# A minibinder for an F5/8 type C domain, substitution by substitution

A tryptophan on a surface loop offers its broad indole ring to a binder. It belongs to an F5/8 type C domain-containing protein from Actinomycetes, at a site built mostly from loops that also carry tyrosines, a second tryptophan and acidic side chains.

The target sequence, possibly one domain of the protein, is: MAAADCSTWPQPGQGNPDPDPARNLARSRPATATGSQDVYTPGKAVDGDANSYWESANSAFPQSWTVDLGSTEAVRRLVLKLPPSSAWGARTQTVTVLGSTDGSTYATVVGSAGYRFDPATGNTATVSLPGSTSLRYLRLSVSANTGWPAGQFSEVEAYRTS

The starting design, an 85-residue minibinder, is: QLTKEEAKKALKEIYEEYEEIKDSPESFKIPVRFKGYVFKFGAVVGDKIAVFVFDENDEKNAIYFYRFYVDENGEVVIVYFRNFQ

Predicted structure:
Amino acid sequence: MAAADCSTWPQPGQGNPDPDPARNLARSRPATATGSQDVYTPGKAVDGDANSYWESANSAFPQSWTVDLGSTEAVRRLVLKLPPSSAWGARTQTVTVLGSTDGSTYATVVGSAGYRFDPATGNTATVSLPGSTSLRYLRLSVSANTGWPAGQFSEVEAYRTS
Amino acid sequence: QLTKEEAKKALKEIYEEYEEIKDSPESFKIPVRFKGYVFKFGAVVGDKIAVFVFDENDEKNAIYFYRFYVDENGEVVIVYFRNFQ
């Protein structure tokens, strides 16, 4: 047995460094929404499957998607995704980012803006958050989509790092 | 012009292809070409399959969208349709 293999893991109770401080804070967290179309429920945006997605109730903008990060976090960057297939033609979703520490009172973190999802670049859009952002509940309010009459996310990722 | 029954035949081919290769989801690049249309797999959640349809001369702008499942009798059931034209 190599001694190096035994030295790579801290013992329980000796301190709690975050073993992956760059991890996606939203992965597998509880998600809710103001509405969902059919089986495209809000959990599909945090399940790690880029081919599944949340779709809001159609033709009923604005619609909101919310994830509970489990604790108040210093969030600096979001990554919003649609399925990467070229079948998902380029579109712009208009999104407002809101945050809350108690799950009831929400404040705007990033004002309404258009985010382009383009399969040529992976159907991914990055959102930079102000450096003072501290939230437990992350909410995305979608007010328009040039490609579909609904808010749509295949993954929503949240990071402490910019 | 694509009839409903013609669309169902192409959607069934998408379903059969998905069932054959679903363990390799990153390989879904095999479109079904039918009567000048190109049917491309878009997504799946549970038993619901989403398919975008293109004109063969413009594969960047979908002209139709279907969401469907295959019932216990093997029949295609379209649960959502959108015409982008």
């Amino acid at each position: 047995m190599a001694a190096a293999d035994c030295s790579t893991w801290p013992q329980p109770g000796q301190g709690n460094p975050d073993p992956d401080p760059a991890r996606n804070l939203a992965r597998s967290r509880p998600a809710t929404a103001t509405g969902s179309q059919d089986v495209y429920t809000p959990g599909k945006a945090v399940d790690g499957d880029a081919n599944s997605y949340w779709e809001s109730a159609n033709s009923a903008f604005p619609q909101s998607w919310t994830v509970d990060l489990g604790s108040t976090e210093a969030v600096r960057r979001l990554v919003l995704k649609l399925p990467p297939s070229s079948a998902w033609g380029a579109r712009t979703q208009t999104v407002t980012v809101l945050g809350s520490t108690d799950g009831s009172t929400y404040a705007t973190v990033v004002g309404s803006a258009g985010y382009r999802f383009d399969p040529a670049t992976g159907n991914t859009a990055t959102v930079s958050l102000p450096g003072s952002t501290s939230l437990r509940y992350l909410r995305l309010s979608v007010s328009a989509n040039t490609g579909w009459p609904a808010g749509q996310f295949s993954e929503v990722e949240a990071y402490r790092t910019s | 012009q694509l009839t409903k029954e013609e669309a169902k035949k192409a959607l069934k081919e998408i379903y059969e292809e998905y069932e054959e290769i679903k363990d390799s989801p990153e390989s879904f690049k095999i479109p079904v070409r039918f009567k000048g249309y190109v049917f491309k797999f878009g997504a799946v959640v549970g038993d619901k399959i989403a398919v975008f349809v293109f004109d063969e001369n413009d594969e960047k702008n979908a002209i139709y969208f279907y969401r469907f499942y295959v019932d216990e009798n093997g029949e295609v059931v379209i649960v959502y349709f959108r015409n982008f034209q």

All structures and effects described here come from computation, not from experiment. The binder meets the site with a β-sheet, and the tryptophan just described is the target's Trp148. Each variant is made from the running best and compared with it. Substitutions always refer to the binder.

## F52Q

Phe52, on the binder's third strand, rests against target Ala87 and Trp88. Replacing it with glutamine is expected to hurt badly, and no reliable binding arrangement emerges. A flexible, polar amide is probably a poor stand-in for a ring on this nonpolar patch.

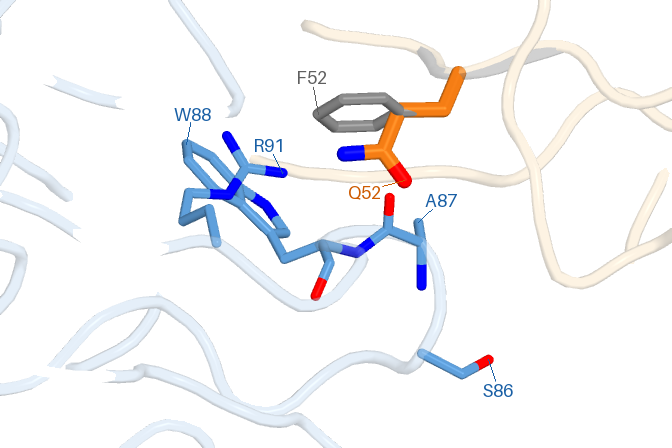
F52Q overlaid on the earlier design's pose near target Ala87 and Trp88, with the old side chain gray, the new one orange and target residues blue. These views use one predicted model apiece and draw its polar contacts as dashes; the discussion ignores those that don't recur across predictions.

## K48R

Lys48, also on the third strand, lies against target Val39. With arginine here, predicted binding is greatly improved, and this variant becomes the running best. Arg48 keeps the Val39 contact and adds a salt bridge to target Asp38, while binder Arg67 gains a hydrogen bond to target Tyr53. The charge is the same, so the guanidinium group's reach and shape likely make the difference.

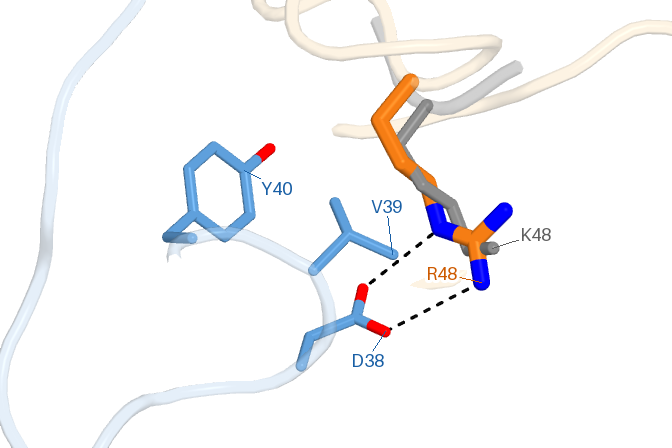
K48R beside target Asp38, Val39 and Tyr40.

## R67V

From the fourth strand, Arg67 hydrogen-bonds to target Tyr40 and Tyr53, leans on Tyr40 and forms a salt bridge with target Glu55. Valine sharply reduces predicted binding, leaving the complex uncertain. A short hydrocarbon side chain can supply none of those polar interactions, which probably explains the loss.

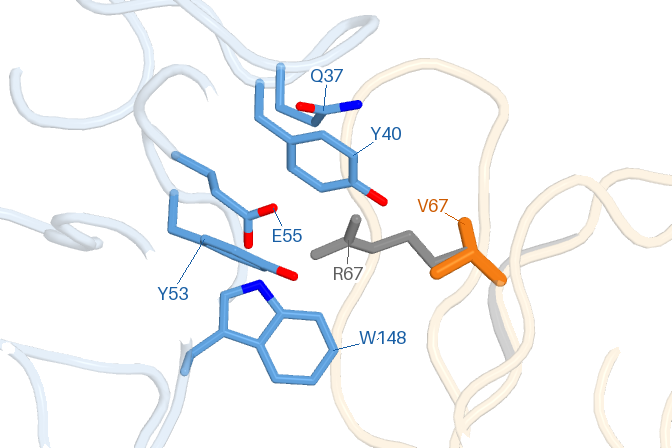
R67V overlaid on the earlier pose near target Tyr40, Tyr53 and Glu55.

## G42N, R67D, R82Q and F84Y

Gly42, on the second strand, makes a backbone hydrogen bond to target Trp88, and Arg67 links the two tyrosines and Glu55. Arg82, on the fifth strand, and Phe84, in a loop, both touch target Trp148. Together the substitutions are expected to hurt severely, and the binder cannot be placed with confidence. Aspartate near Glu55 is a plausible cause, though its effect is not isolated.

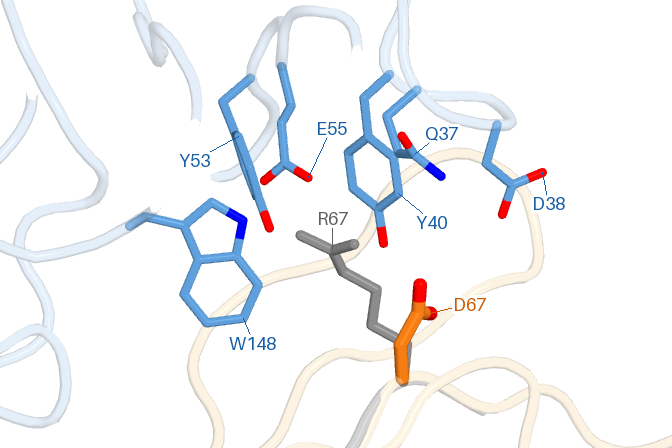
R67D overlaid on the earlier pose near target Tyr40, Tyr53 and Glu55.

## G42N, A50I, F54I and R82L

Gly42 bonds to target Trp88 and Arg82 touches Trp148. On the third strand, Ala50 grazes target Tyr53 and Phe54 covers Ala87. Predicted binding is much reduced, with no dependable model of the complex. Larger side chains at 42 and 50 may crowd the interface, but losing the Phe54 ring could also matter.

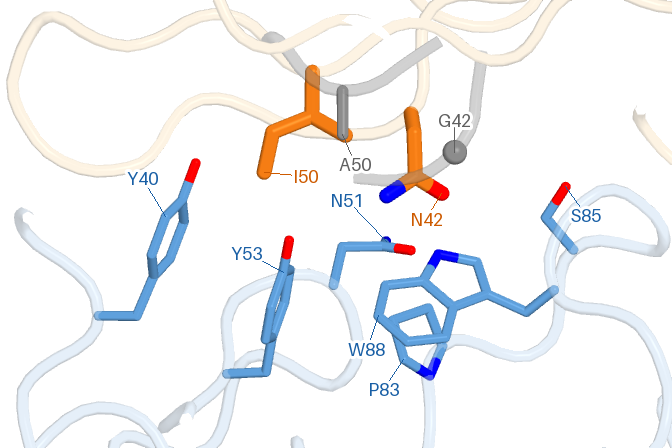
G42N and A50I with target Tyr40, Tyr53, Ser85 and Trp88.

## F41V

Phe41, on the second strand, hydrogen-bonds to target Ser85 through its backbone. Valine is expected to help and is carried forward. The Ser85 bond persists, binder Tyr80 gains a hydrogen bond to target Asn58, and binder Val44 loses its backbone bond to target Asn51. Valine suits β-strands, but these contacts do not clearly explain the gain.

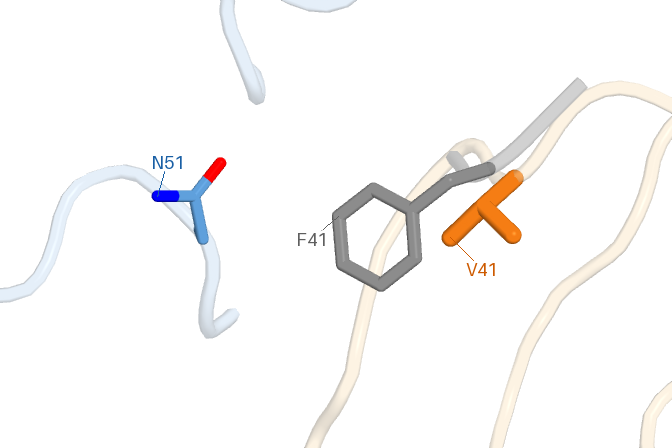
F41V with target Asn51.

## A43S, V45M, R48Y and V79N

On the second strand, Ala43 touches target Tyr53, and Val45 nestles among target Val39, Tyr40, Lys44, Ser52 and Tyr53. Arg48 contacts Asp38 and Val39, while Val79, on the fifth strand, brushes Asp38. The combination greatly reduces predicted binding, and no convincing complex forms. Tyrosine cannot keep the salt bridge, and methionine may be too long for valine's niche; either could contribute.

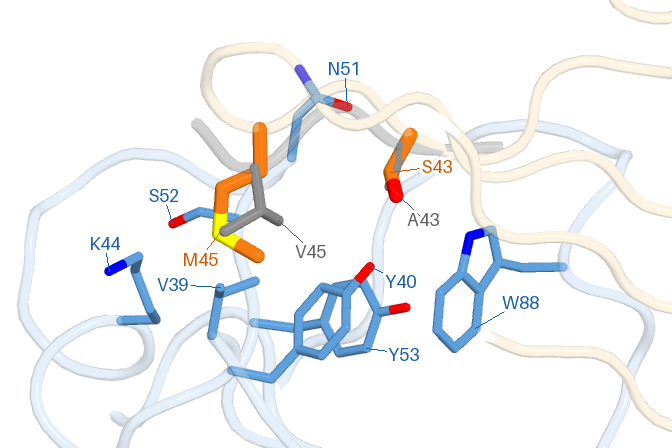
V45M and A43S among target Val39, Tyr40, Lys44, Ser52 and Tyr53.

## Y80F

Tyr80, on the fifth strand, lies against target Trp148 and hydrogen-bonds to Asn58. Removing its hydroxyl leaves predicted binding essentially unchanged, so the running best keeps tyrosine. Phe80 retains the Trp148 contact without the hydrogen bond, suggesting that the bond adds little.

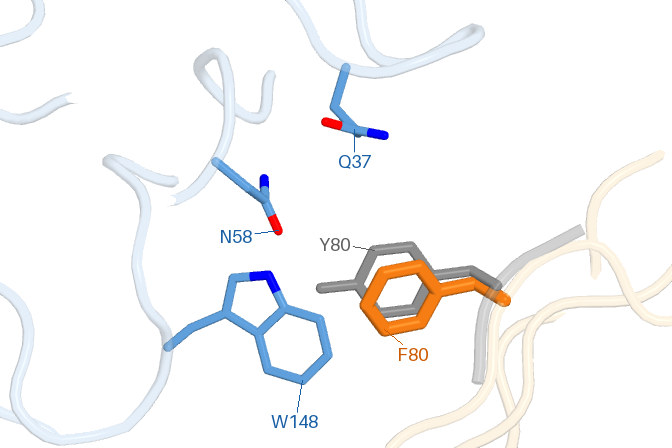
Y80F near target Gln37, Asn58 and Trp148.

## G42L, A43G, F52G and R82H

Gly42 and Phe52 both meet target Trp88, with Phe52 also on Ala87; Ala43 touches Tyr53, and Arg82 touches Trp148. This set is expected to hurt heavily and yields no trustworthy arrangement. Losing the Phe52 ring may be enough, as with F52Q, although the new glycines could also loosen the sheet.

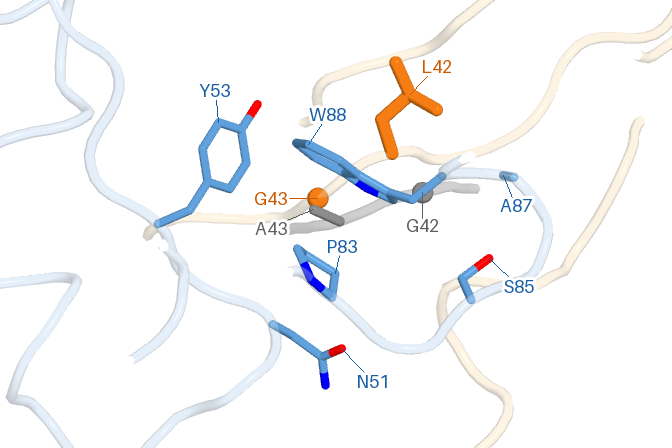
G42L and A43G near target Asn51, Tyr53, Ser85 and Trp88.

## V41M

Val41 reaches target Ser85 through its backbone. With methionine, predicted binding is about the same, and valine stays. The Ser85 bond remains, binder Val44 regains its bond to target Asn51, and binder Tyr80 loses its bond to Asn58. That exchange reverses the one seen with F41V, so it is unlikely to explain the earlier gain.

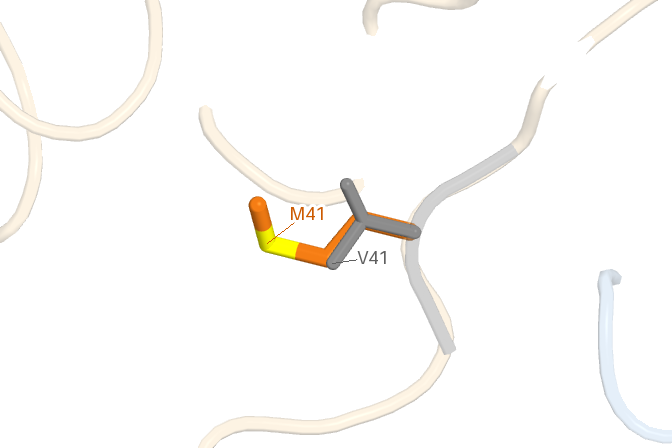
V41M, with no target residue near enough to be drawn.

## R48E and R82K

Arg48 pairs with target Asp38 and touches Val39, while Arg82 rests on Trp148. Predicted binding is drastically reduced, and the binder's placement becomes uncertain. Repulsion between Glu48 and Asp38 is the likelier cause, but the milder change to lysine is not tested alone.

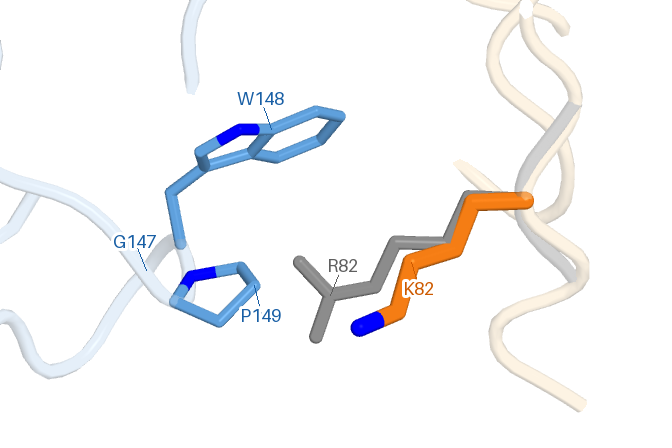
R82K overlaid on the earlier pose beside target Gly147, Trp148 and Pro149.

## F52W and R67A

Phe52 covers target Ala87 and Trp88, and Arg67 engages Tyr40, Tyr53 and Glu55. The pair is expected to hurt greatly, with no reliable complex. Since R67V alone causes a large loss, removing the arginine could account for this result, and whether tryptophan fits at 52 remains open.

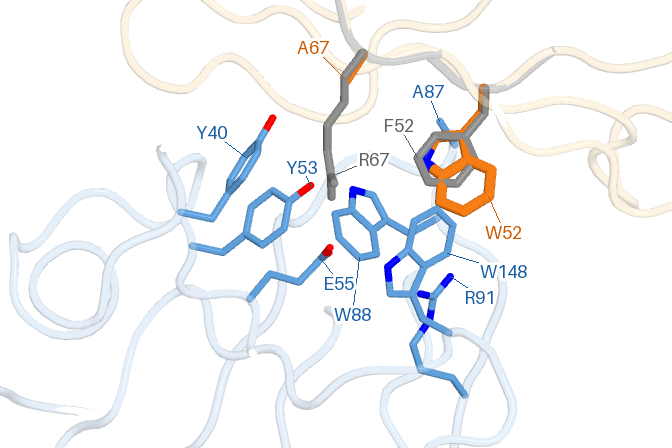
F52W and R67A overlaid on the earlier pose near target Tyr40, Tyr53, Glu55, Ala87 and Trp88.

## F28L and A50D

Phe28, in a binder loop, only brushes target Asn51, and Ala50 only grazes Tyr53. Predicted binding is improved, and both substitutions enter the running best. Leu28 settles against Asn51, while Asp50 hydrogen-bonds to target Tyr40 and Tyr53 and lies against Tyr40. Binder Arg48 now touches Tyr40 too, and Val44 regains its bond to Asn51, though Tyr80 loses its bond to Asn58. A carboxylate is a good acceptor for tyrosine hydroxyls, but Leu28 may share the credit.

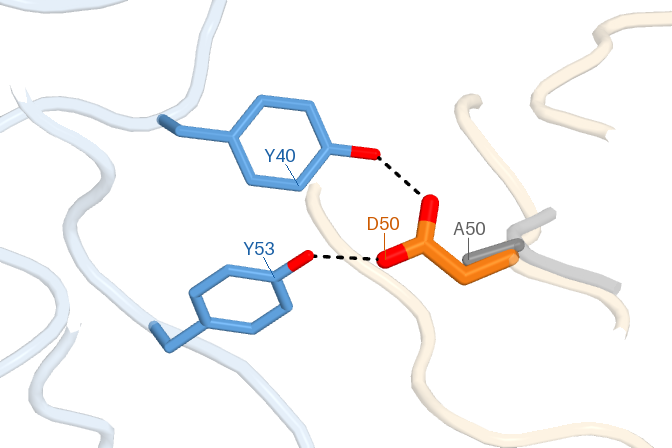
A50D with target Tyr40 and Tyr53.

## L28F, V45T, F52I and Y80P

Leu28 touches target Asn51, Val45 fills its niche by Tyr40 and Tyr53, Phe52 covers Ala87 and Trp88, and Tyr80 meets Trp148. Changing all four is expected to hurt badly. The binder shifts: Phe28 and Pro80 make no lasting contact, Thr45 keeps only target Val39 and Lys44, and Ile52 merely skims Ser85. Binder Lys40 and Phe54 also leave Ala87, and Asp50 stops resting on Tyr40. Lost aromatic packing and a strand-disrupting proline are both plausible causes.

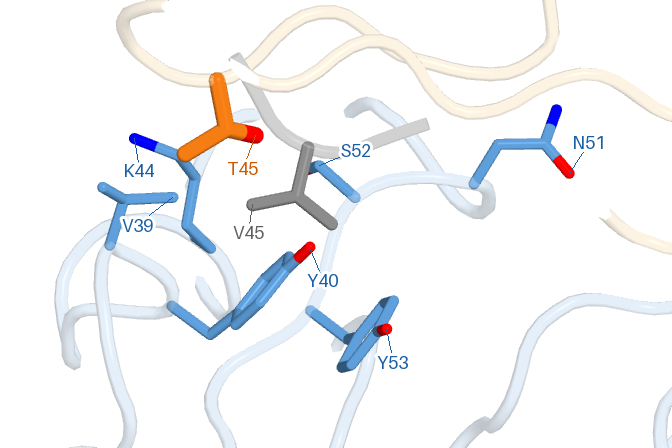
V45T among target Val39, Tyr40, Lys44, Ser52 and Tyr53.

## A10V, A43S, R48Y and F65M

Ala10, in the first helix, has no stable target contact. Ala43 touches target Tyr53, Arg48 pairs with Asp38 beside Val39 and Tyr40, and Phe65, on the fourth strand, meets Trp148. Predicted binding is strongly reduced. Val10 remains out of contact, Ser43 and Met65 keep their predecessors' partners, and Tyr48 keeps its neighbors but holds Asp38 by a hydrogen bond in place of the salt bridge. The Val44 bond to target Asn51 and the packing of Asp50 on Tyr40 disappear. Losing the charge at 48 is a reasonable suspect, though not isolated here.

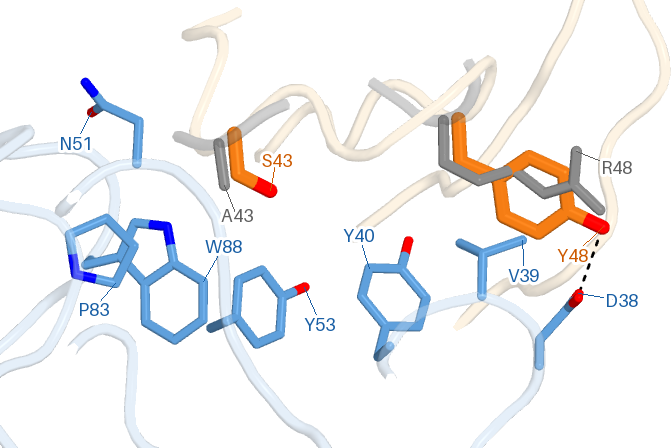
R48Y and A43S near target Asp38, Val39, Tyr40 and Tyr53.

## E17K, E20K, A43T and R82Y

Glu17 and Glu20, in the first helix, make no lasting target contact; Ala43 touches target Tyr53, and Arg82 touches Trp148. These substitutions are expected to help, and all are carried forward. Thr43 fits against target Asn51, Tyr53 and Pro83 and hydrogen-bonds to Trp88. Tyr82 spans Trp148 and Pro149, and binder Tyr80 now touches and bonds to Asn58. In exchange, binder Lys40 leaves Ala87, and Val41 and Gly42 lose their backbone bonds to Ser85 and Trp88. Fuller packing at 43 and 82 may explain the gain, although the lysines, still out of contact, could act through overall charge.

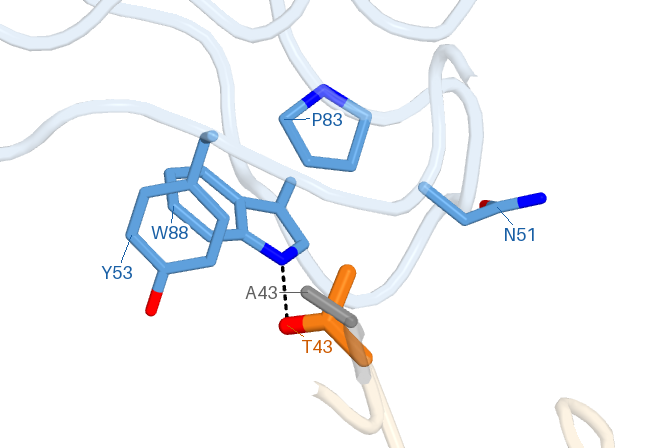
A43T among target Asn51, Tyr53, Pro83 and Trp88.

## The overall best design

The best design carries E17K, E20K, F28L, F41V, A43T, K48R, A50D and R82Y. Its interface is modelled with confidence, and its predicted binding is greatly improved over the start.

Its sequence is: QLTKEEAKKALKEIYEKYEKIKDSPESLKIPVRFKGYVFKVGTVVGDRIDVFVFDENDEKNAIYFYRFYVDENGEVVIVYFYNFQ

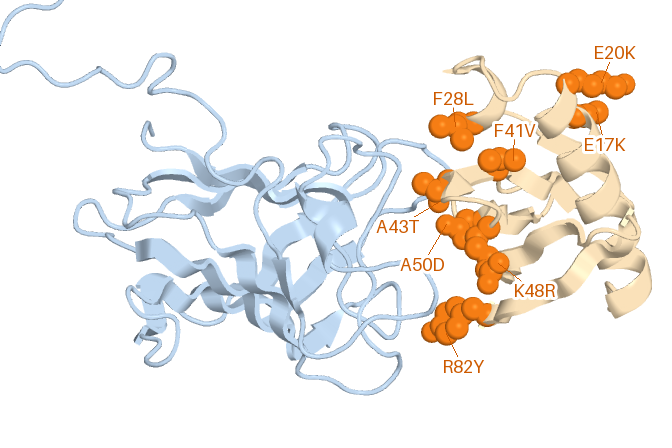
The final complex, with the target pale blue, the binder pale orange and side chains that differ from the start as orange spheres.

## What the target wants from a binder

The predictions most clearly favor arginine at binder positions 48 and 67 and phenylalanine at 52, each supported by a single substitution. Arg48 pairs with target Asp38, Arg67 joins target Glu55, Tyr40 and Tyr53, and Phe52 covers target Ala87 and Trp88 alongside binder Phe54.

With less direct support, they favor aromatic rings at binder positions 65, 80, 82 and 84 around target Trp148, with the hydroxyl at 80 dispensable. Near target Tyr53, they favor compact side chains on the binder: valine at 45, threonine at 43 and a hydrogen-bonding aspartate at 50. Binder Leu28 adds contact with target Asn51, and position 41 accepts valine or methionine about equally.

The changes to avoid are removing or reversing the positive charge at 48 or 67 and giving up the ring at 52. Side chains at Gly42, replacements for Val45 and proline at 80 also call for caution, although they appear only in combinations, where their share of the predicted loss is unknown.